The target is a DUF4440 domain-containing protein.

Target sequence: MKKTTILLLMAILSVSCKNKNGIHQEQKGDVVKITEEEALNLLHTWTNAYLAGDVNSLNEVLDNSWAYSGSADGKVSDKTTTIEEFSNADYTFHNISYDDLSTHIYGDIAIVRGKESMVIVGSSGEDTTKLRLRFTDVYQKIDGKIRAISTHSSPIID

Starting minibinder: MVEEIMIELYANYSEIAAEYNLDDDDELYAAVRAVVEARYGRGPEADRVTREAFQSLKALQKPRR

The two are predicted to dock like this:
């Protein structure tokens, strides 16, 4: 009677261990930490998507919850609207560069700030616009994948 | 010259949007020209500044990051 009770308790623990193994892999006690290198790699992947006009790459960079603020009209744009704008763009990015970059890590979140200088060329190839932006990007690592979840920017006019 | 115009356009965007339909390129251009000519008058340099400021303001209406 006592040995049978012990076997039942060990069977319950074995089932709990198997469930814990599955749960532990999903619910690992350690916080998955994004690194500065991983955050800067996402910035550069995003930059390359813009330079190449690569809609598929941009779609992978942006989380489905991503939103942008800082357009001159004060409106917030979601991922769907931004991808549609990018897909239908009659302009190209000629050059994109950064200075004054900083990265701050908060567990699975990175905040990246910088100054972005870009050259945008219109559809005729003759209209050239130079922009400088102060930006704040927020990146998150979810299930090993790093995506942008929020962006705000404003023009630097100096 | 363009930088000063961009500051004025950006700082007063809501007031300008009350008078002009800024989603229409012709009205956006007219709004920019009005601001440039009020500050600098008419002439070839004002025409250049108007074109440059128009392109920049149009670019800033869209997600850029």
């Amino acid at each position: 009677m006592k040995k049978t009770t012990i076997l039942l308790l060990m069977a319950i623990l074995s089932v709990s261990c198997k469930n814990k193994n599955g749960i532990h892999q999903e619910q690992k006690g350690d916080v998955v930490k994004i690194t500065e290198e991983e955050a800067l790699n996402l910035l550069h992947t995003w930059t390359n998507a813009y330079l190449a006009g690569d809609v598929n790459s941009l779609n992978e960079v942006l989380d489905n919850s991503w939103a942008y603020s800082g357009s001159a009209d004060g409106k917030v744009s979601d991922k769907t609207t931004t991808i549609e704008e990018f897909s239908n763009a009659d302009y190209t990015f000629h050059n994109i560069s950064y200075d004054d970059l900083s990265t701050h890590i908060y567990g699975d979140i990175a905040i990246v700030r910088g100054k972005e200088s870009m050259v945008i060329v219109g559809s005729s190839g003759e209209d050239t616009t130079k922009l400088r932006l102060r930006f704040t990007d927020v990146y998150q690592k979810i299930d090993g994948k790093i995506r942008a979840i929020s962006t705000h920017s404003s023009p630097i006019i100096d | 010259m363009v930088e000063e115009i961009m500051i004025e356009l950006y700082a007063n965007y809501s007031e300008i949007a009350a008078e002009y339909n800024l989603d229409d390129d012709d009205e956006l251009y007219a709004a920019v020209r009005a601001v440039v000519e009020a500050r600098y008058g008419r002439g070839p340099e004002a025409d250049r500044v108007t074109r440059e400021a128009f392109q920049s303001l149009k670019a800033l209406q869209k997600p850029r990051r």

All structures and binding effects described here were computed rather than measured.

## Candidate 1

The mutation p.Ala59Tyr replaced a helix 3 alanine that only grazed target Thr129 and Leu131. The change increased predicted affinity, making this the running best. The ring lay against target Tyr91, Ile120 and Thr129, probably covering nonpolar surface beyond alanine's reach.

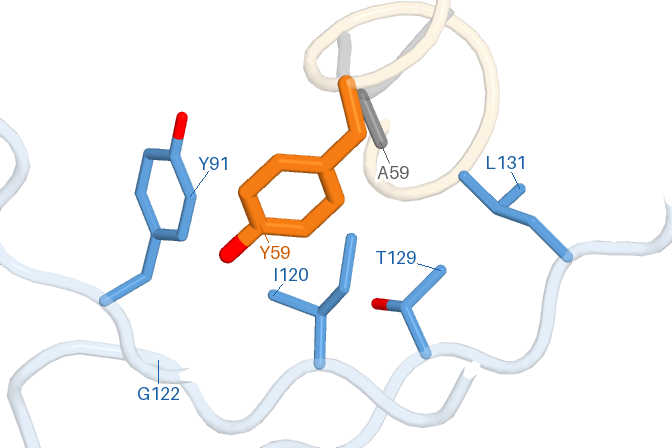
Binder p.Ala59Tyr, old side chain gray and new orange, with target Tyr91, Ile120 and Thr129 in blue. The close-ups each come from a single predicted structure, whose polar contacts are dashed; the text follows the consensus of the predictions, so the two can differ.

## Candidate 2

Through p.Lys62Tyr, the binder lost a tail lysine that paired with target Glu85, and its predicted affinity fell. Tyrosine still touched Glu85 but could not form the salt bridge, a likely cost, and binder Arg65 lost some packing.

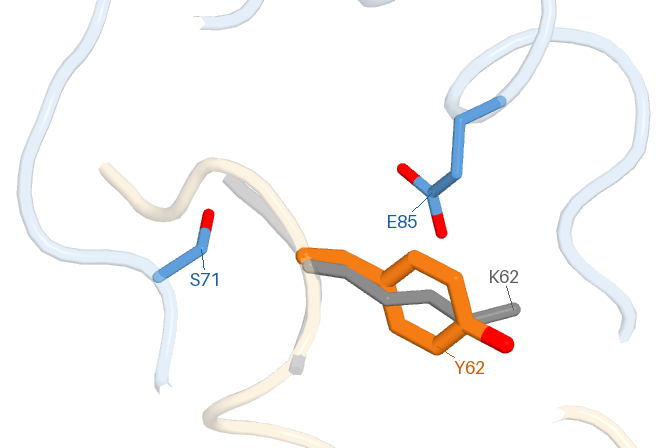
Binder p.Lys62Tyr beside target Ser71 and Glu85.

## Candidate 3

Here p.Tyr10Phe, p.Tyr13Phe and p.Lys62Arg altered two helix 1 tyrosines lying over target Ala72, Asp73 and Pro155, and the lysine at target Glu85. Carrying these, the binder was greatly impaired in predicted binding. No reliable pose emerged to explain why such conservative changes cost so much.

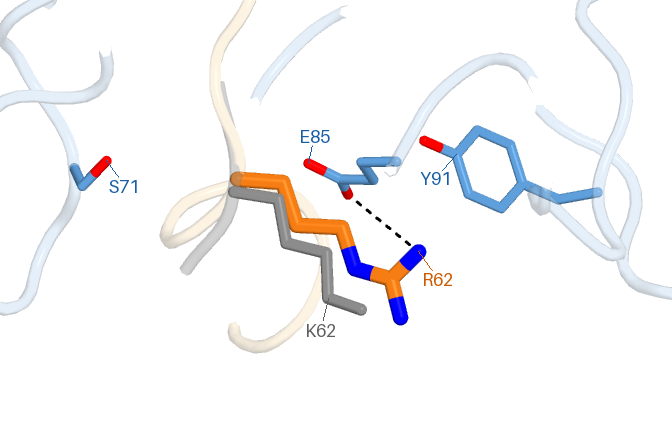
Binder p.Lys62Arg near target Ser71, Glu85 and Tyr91.

## Candidate 4

The mutation p.Leu60Phe enlarged a helix 3 leucine that contacted target Leu131 and Pro155 and shared a backbone hydrogen bond with target Ala72. It sharply decreased predicted affinity. The complex could not be modelled confidently; perhaps a rigid ring suited this spot less than leucine.

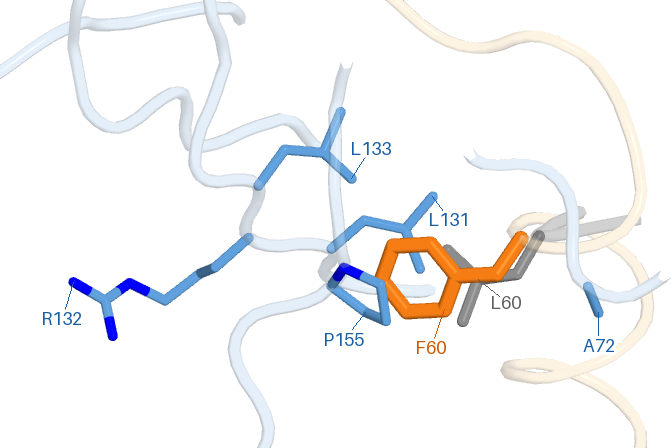
Binder p.Leu60Phe among target Ala72, Leu131 and Pro155.

## Candidate 5

Together, p.Glu3Lys, p.Tyr10Glu and p.Tyr59Ala replaced residues touching, respectively, target Ile157 and Asp158, Ala72 and Pro155, and the Tyr91 patch. Predicted affinity fell steeply, with no dependable pose. Undoing the helpful Tyr59 probably contributed.

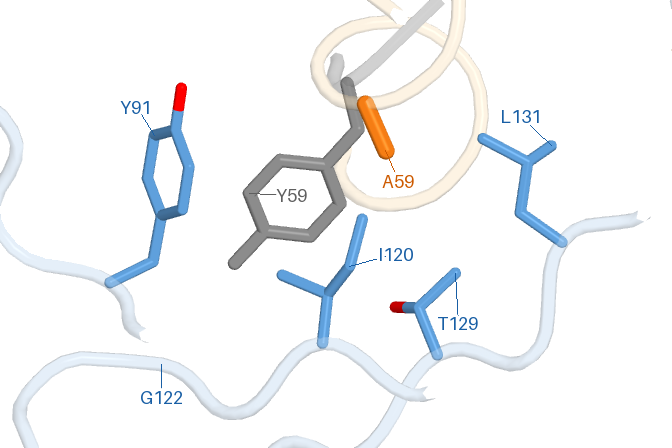
Binder p.Tyr59Ala facing target Tyr91, Ile120 and Thr129.

## Candidate 6

Next, p.Gln55Asn shortened a side chain on target Thr129, while p.Arg64Leu removed a salt bridge to target Glu85 and a hydrogen bond to target Tyr91. Carrying both, the binder improved in predicted binding and became the running best. Asn55 stayed on Thr129, whereas Leu64 reached target Phe93, Met118 and Leu133. Burial in that hydrophobic cluster was a plausible reason, though neither mutation was tested alone.

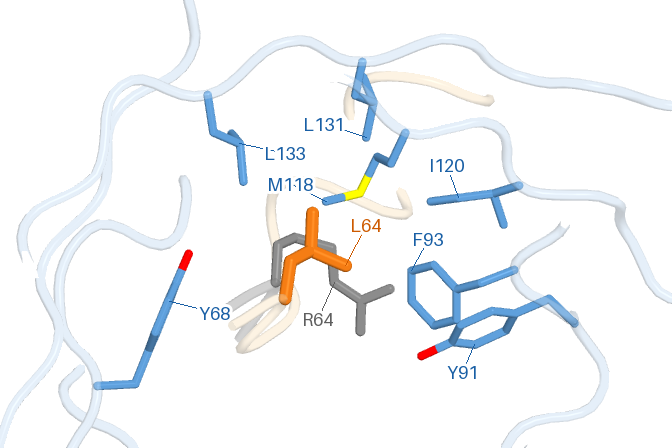
Binder p.Arg64Leu among target Tyr91, Phe93, Met118 and Leu133.

## Candidate 7

In helix 1, p.Ile7Arg replaced a residue resting on target Ile157. The change left predicted affinity about the same and was not kept. Arginine retained the contact and hydrogen-bonded to Ile157's backbone, perhaps just repaying the cost of ordering a flexible side chain.

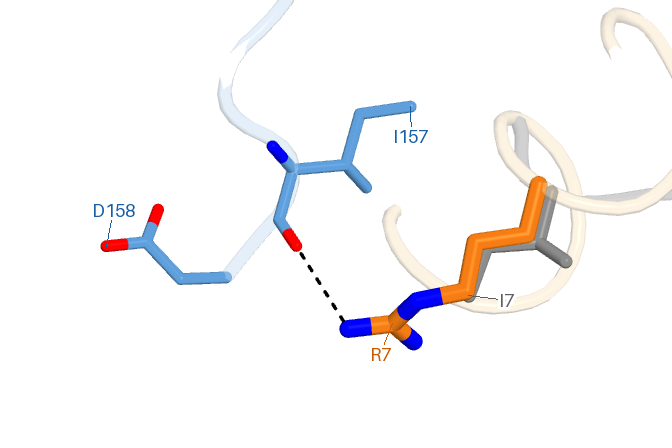
Binder p.Ile7Arg beside target Ile157 and Asp158.

## Candidate 8

Through p.Tyr59Val, the binder gave up the ring on target Tyr91, Ile120 and Thr129, and its predicted affinity fell sharply. Valine reached target Tyr91, Ile120 and Leu131 but presumably covered too little surface. Binder Asn55 and Lys62 also lost packing.

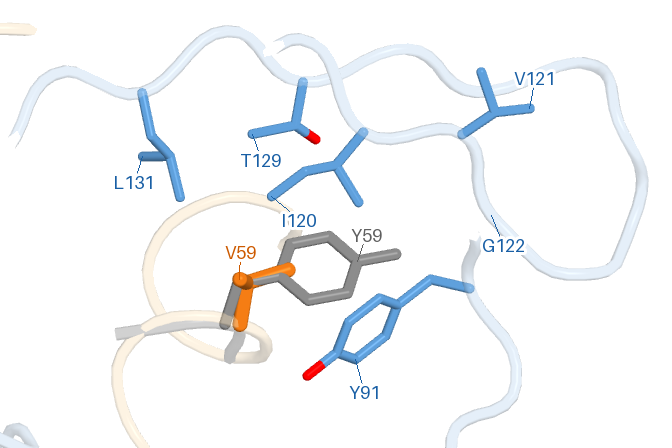
Binder p.Tyr59Val facing target Tyr91, Ile120 and Leu131.

## Candidate 9

The mutations p.Glu3Ala, p.Tyr10Leu and p.Asn55Tyr changed residues touching, respectively, target Ile157 and Asp158, Ala72 and Pro155, and Thr129. With all three, the binder improved in predicted binding and became the running best. Ala3 made little contact, Leu10 spanned target Pro155 and Ile157, and Tyr55 lay against target Asp127 and hydrogen-bonded to it. Either new contact could have helped, as could removing a negative charge beside Asp158.

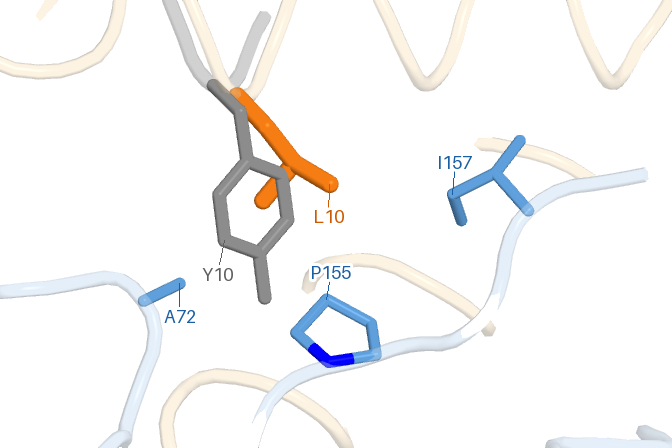
Binder p.Tyr10Leu near target Ala72, Pro155 and Ile157.

## Candidate 10

This candidate combined p.Leu10Met, p.Gln61Thr and p.Arg65Trp. Leu10 had touched target Pro155 and Ile157, Gln61 had skimmed the target's Ala72 loop, and Arg65 had formed salt bridges with target Glu116 and Asp137. The changes greatly decreased predicted affinity. Met10 lost Ile157, Thr61's backbone bonded to target Ser71, and Trp65 settled among target aromatics including Trp46, Tyr50 and Phe135. That extensive packing apparently could not make up for the losses, notably the salt bridges.

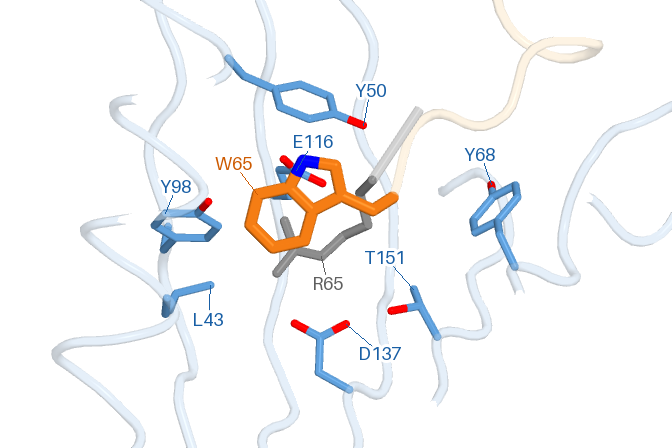
Binder p.Arg65Trp among target Tyr50, Glu116 and Asp137.

## Candidate 11

Through p.Tyr13Phe and p.Leu60Thr, the binder was modified where it met target Ala72, Asp73, Leu131 and Pro155, and its predicted affinity fell. Both residues kept their packing partners, but Thr60 lost the backbone bond to Ala72. Despite new hydrogen bonds nearby, binder Leu64 left target Met118 and Leu133, suggesting a less well seated tail.

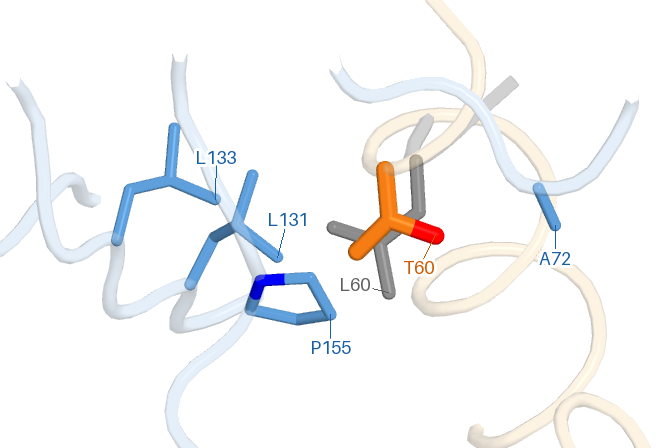
Binder p.Leu60Thr among target Ala72, Leu131 and Pro155.

## Candidate 12

The pair p.Ile7Ala and p.Tyr13Gln trimmed one residue on target Ile157 and another on target Ala72 and Asp73. Carrying them, the binder was impaired in predicted binding relative to the running best. Ala7 scarcely reached Ile157, and Gln13 bonded to Ala72's backbone but lost Asp73. Thinner packing along helix 1 probably outweighed the new hydrogen bond.

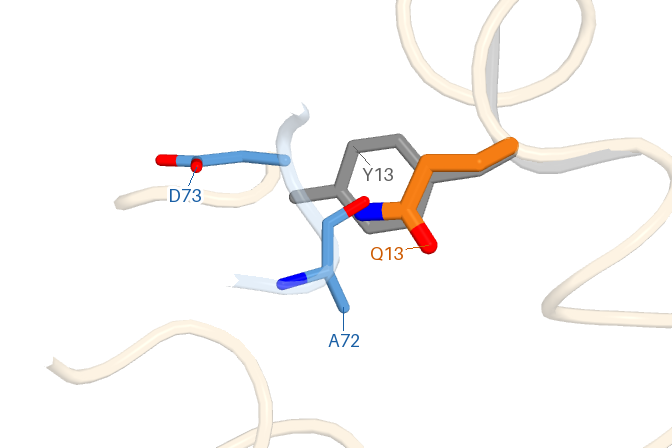
Binder p.Tyr13Gln beside target Ala72 and Asp73.

## Candidate 13

With p.Leu10Glu and p.Arg65Glu, acids replaced the leucine on target Pro155 and Ile157 and the arginine at target Glu116 and Asp137. The changes severely decreased predicted affinity, leaving no trustworthy pose. Charge against nonpolar surface and repulsion between carboxylates were both plausible causes.

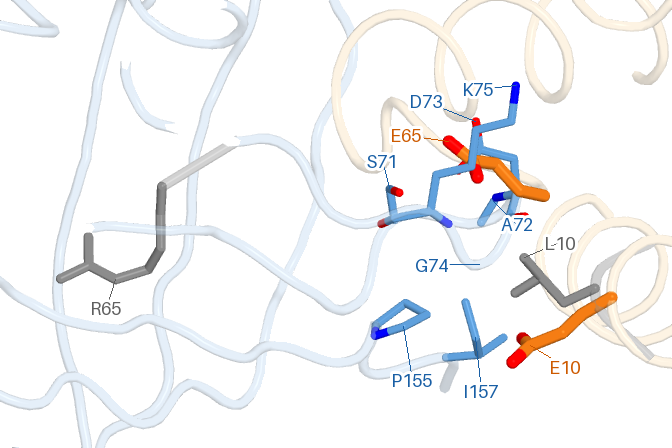
Binder p.Arg65Glu and p.Leu10Glu, laid onto the earlier pose, with target Ala72, Pro155 and Ile157.

## Candidate 14

Through p.Arg51His and p.Tyr55Arg, the binder's salt bridge and hydrogen bond to target Asp127 were both altered, and predicted affinity held roughly steady. His51 made no lasting contact, while Arg55 took over the salt bridge and hydrogen-bonded to target Thr128 and Thr129. Gains and losses seemed to cancel, and neither mutation was kept.

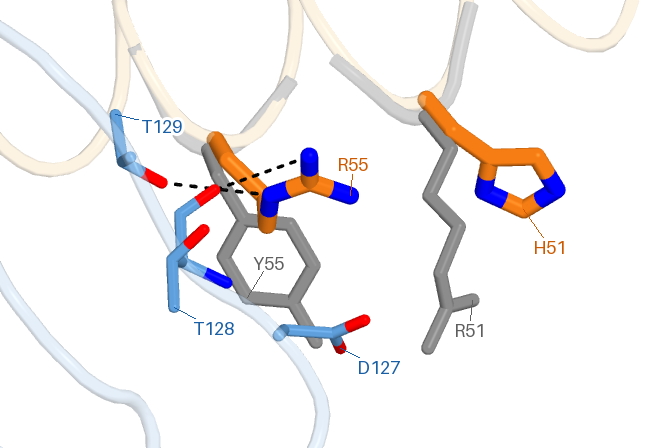
Binder p.Tyr55Arg and p.Arg51His with target Asp127, Thr128 and Thr129.

## Candidate 15

Here p.Leu10Val and p.Tyr59His shrank the residues on target Pro155 and Ile157 and on the target's Tyr91 patch. Carrying both, the binder was weaker in predicted binding. Val10 only brushed Ile157, whereas His59 kept tyrosine's partners and added target Leu131. Reduced nonpolar burial at either site may have mattered, as may the loss of binder Arg51's salt bridge.

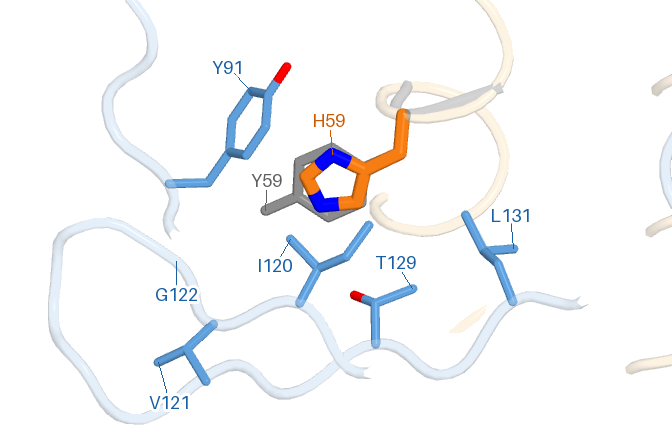
Binder p.Tyr59His facing target Tyr91, Ile120, Thr129 and Leu131.

## Candidate 16

The mutation p.Tyr20Ser affected a loop residue with no persistent target contact. It left predicted affinity essentially unaltered and was not kept. Serine also stayed clear of the target, which likely explained the indifference.

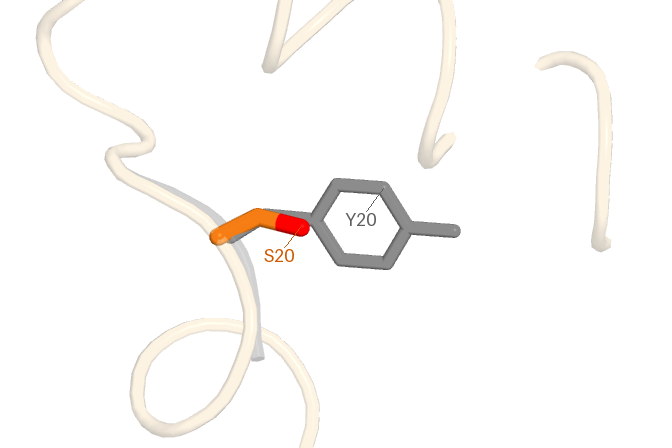
Binder p.Tyr20Ser, with no target residue near enough to draw.

## Candidate 17

Through p.Tyr13Val, p.Leu60Phe and p.Leu64Val, the binder was modified opposite the target's Ala72 loop, Leu131 and Pro155, and Phe93 cluster, and its predicted affinity fell steeply. Phe60 kept its backbone bond and added target Leu133 and Ile157, but Val13 hardly reached the loop and Val64 retained only Phe93. Both valines were probably too short, and phenylalanine had already fared badly alone.

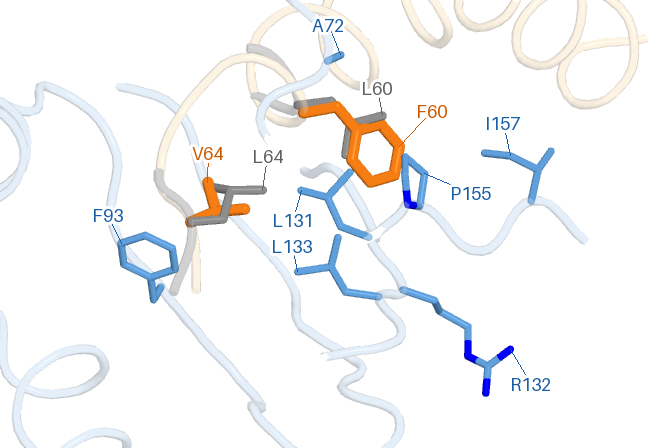
Binder p.Leu60Phe and p.Leu64Val with target Phe93, Leu131, Leu133 and Pro155.

## Candidate 18

This candidate joined p.Ala3Trp and p.Gln61Leu, at marginal contacts near target Ile157 and Ala72, with p.Leu64Met in the target's Phe93 cluster. Carrying them, the binder was greatly impaired in predicted binding. Trp3 and Leu61 gained packing, but the pose shifted, and Met64 left target Met118 and Leu133 for Tyr50, Phe86 and their neighbors. The added contacts may have come at the expense of the overall fit.

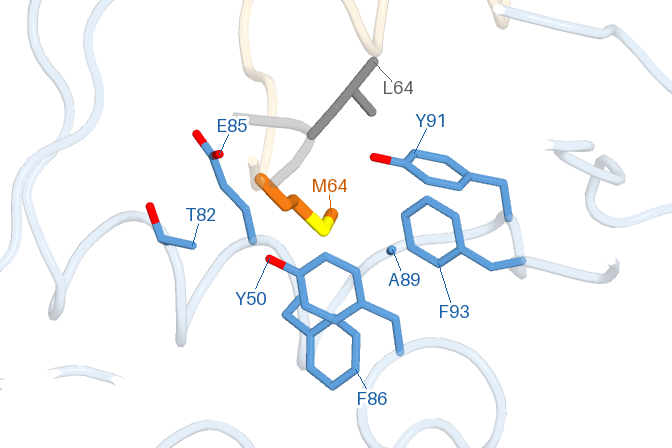
Binder p.Leu64Met among target Tyr50, Phe86, Tyr91 and Phe93.

## What the predictions favored

Candidate 9 was the overall best, with a confidently modelled interface and far better predicted binding than the start. It carried p.Glu3Ala, p.Tyr10Leu, p.Gln55Tyr, p.Ala59Tyr and p.Arg64Leu.

Final sequence: MVAEIMIELLANYSEIAAEYNLDDDDELYAAVRAVVEARYGRGPEADRVTREAFYSLKYLQKPLR

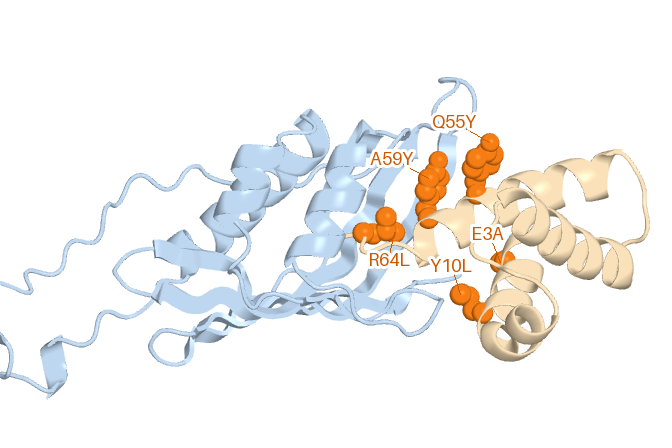
The final complex, target pale blue and binder pale orange, with side chains differing from the start as orange spheres.

In the binder's tail, the predictions favored lysine at 62 for target Glu85, leucine at 64 for target Phe93, Met118 and Leu133, and arginine at 65 for target Glu116 and Asp137. On helix 3, they favored tyrosine at 59 across target Tyr91 and Ile120, leucine at 60 with its backbone bonded to target Ala72, and a cationic or hydrogen-bonding partner for target Asp127 at 51 or 55. Helix 1 did best with leucine at 10 on target Pro155 and Ile157, and tyrosine at 13 on the Ala72 loop. The preferences at 59, 60 and 62 rested on single mutations; the others were inferred from combinations.

Binder positions 7 and 20 tolerated arginine and serine, respectively. The changes to avoid were shrinking the nonpolar anchors, placing an aromatic at 60, removing the tail's positive charges, and introducing acids at 10 and 65.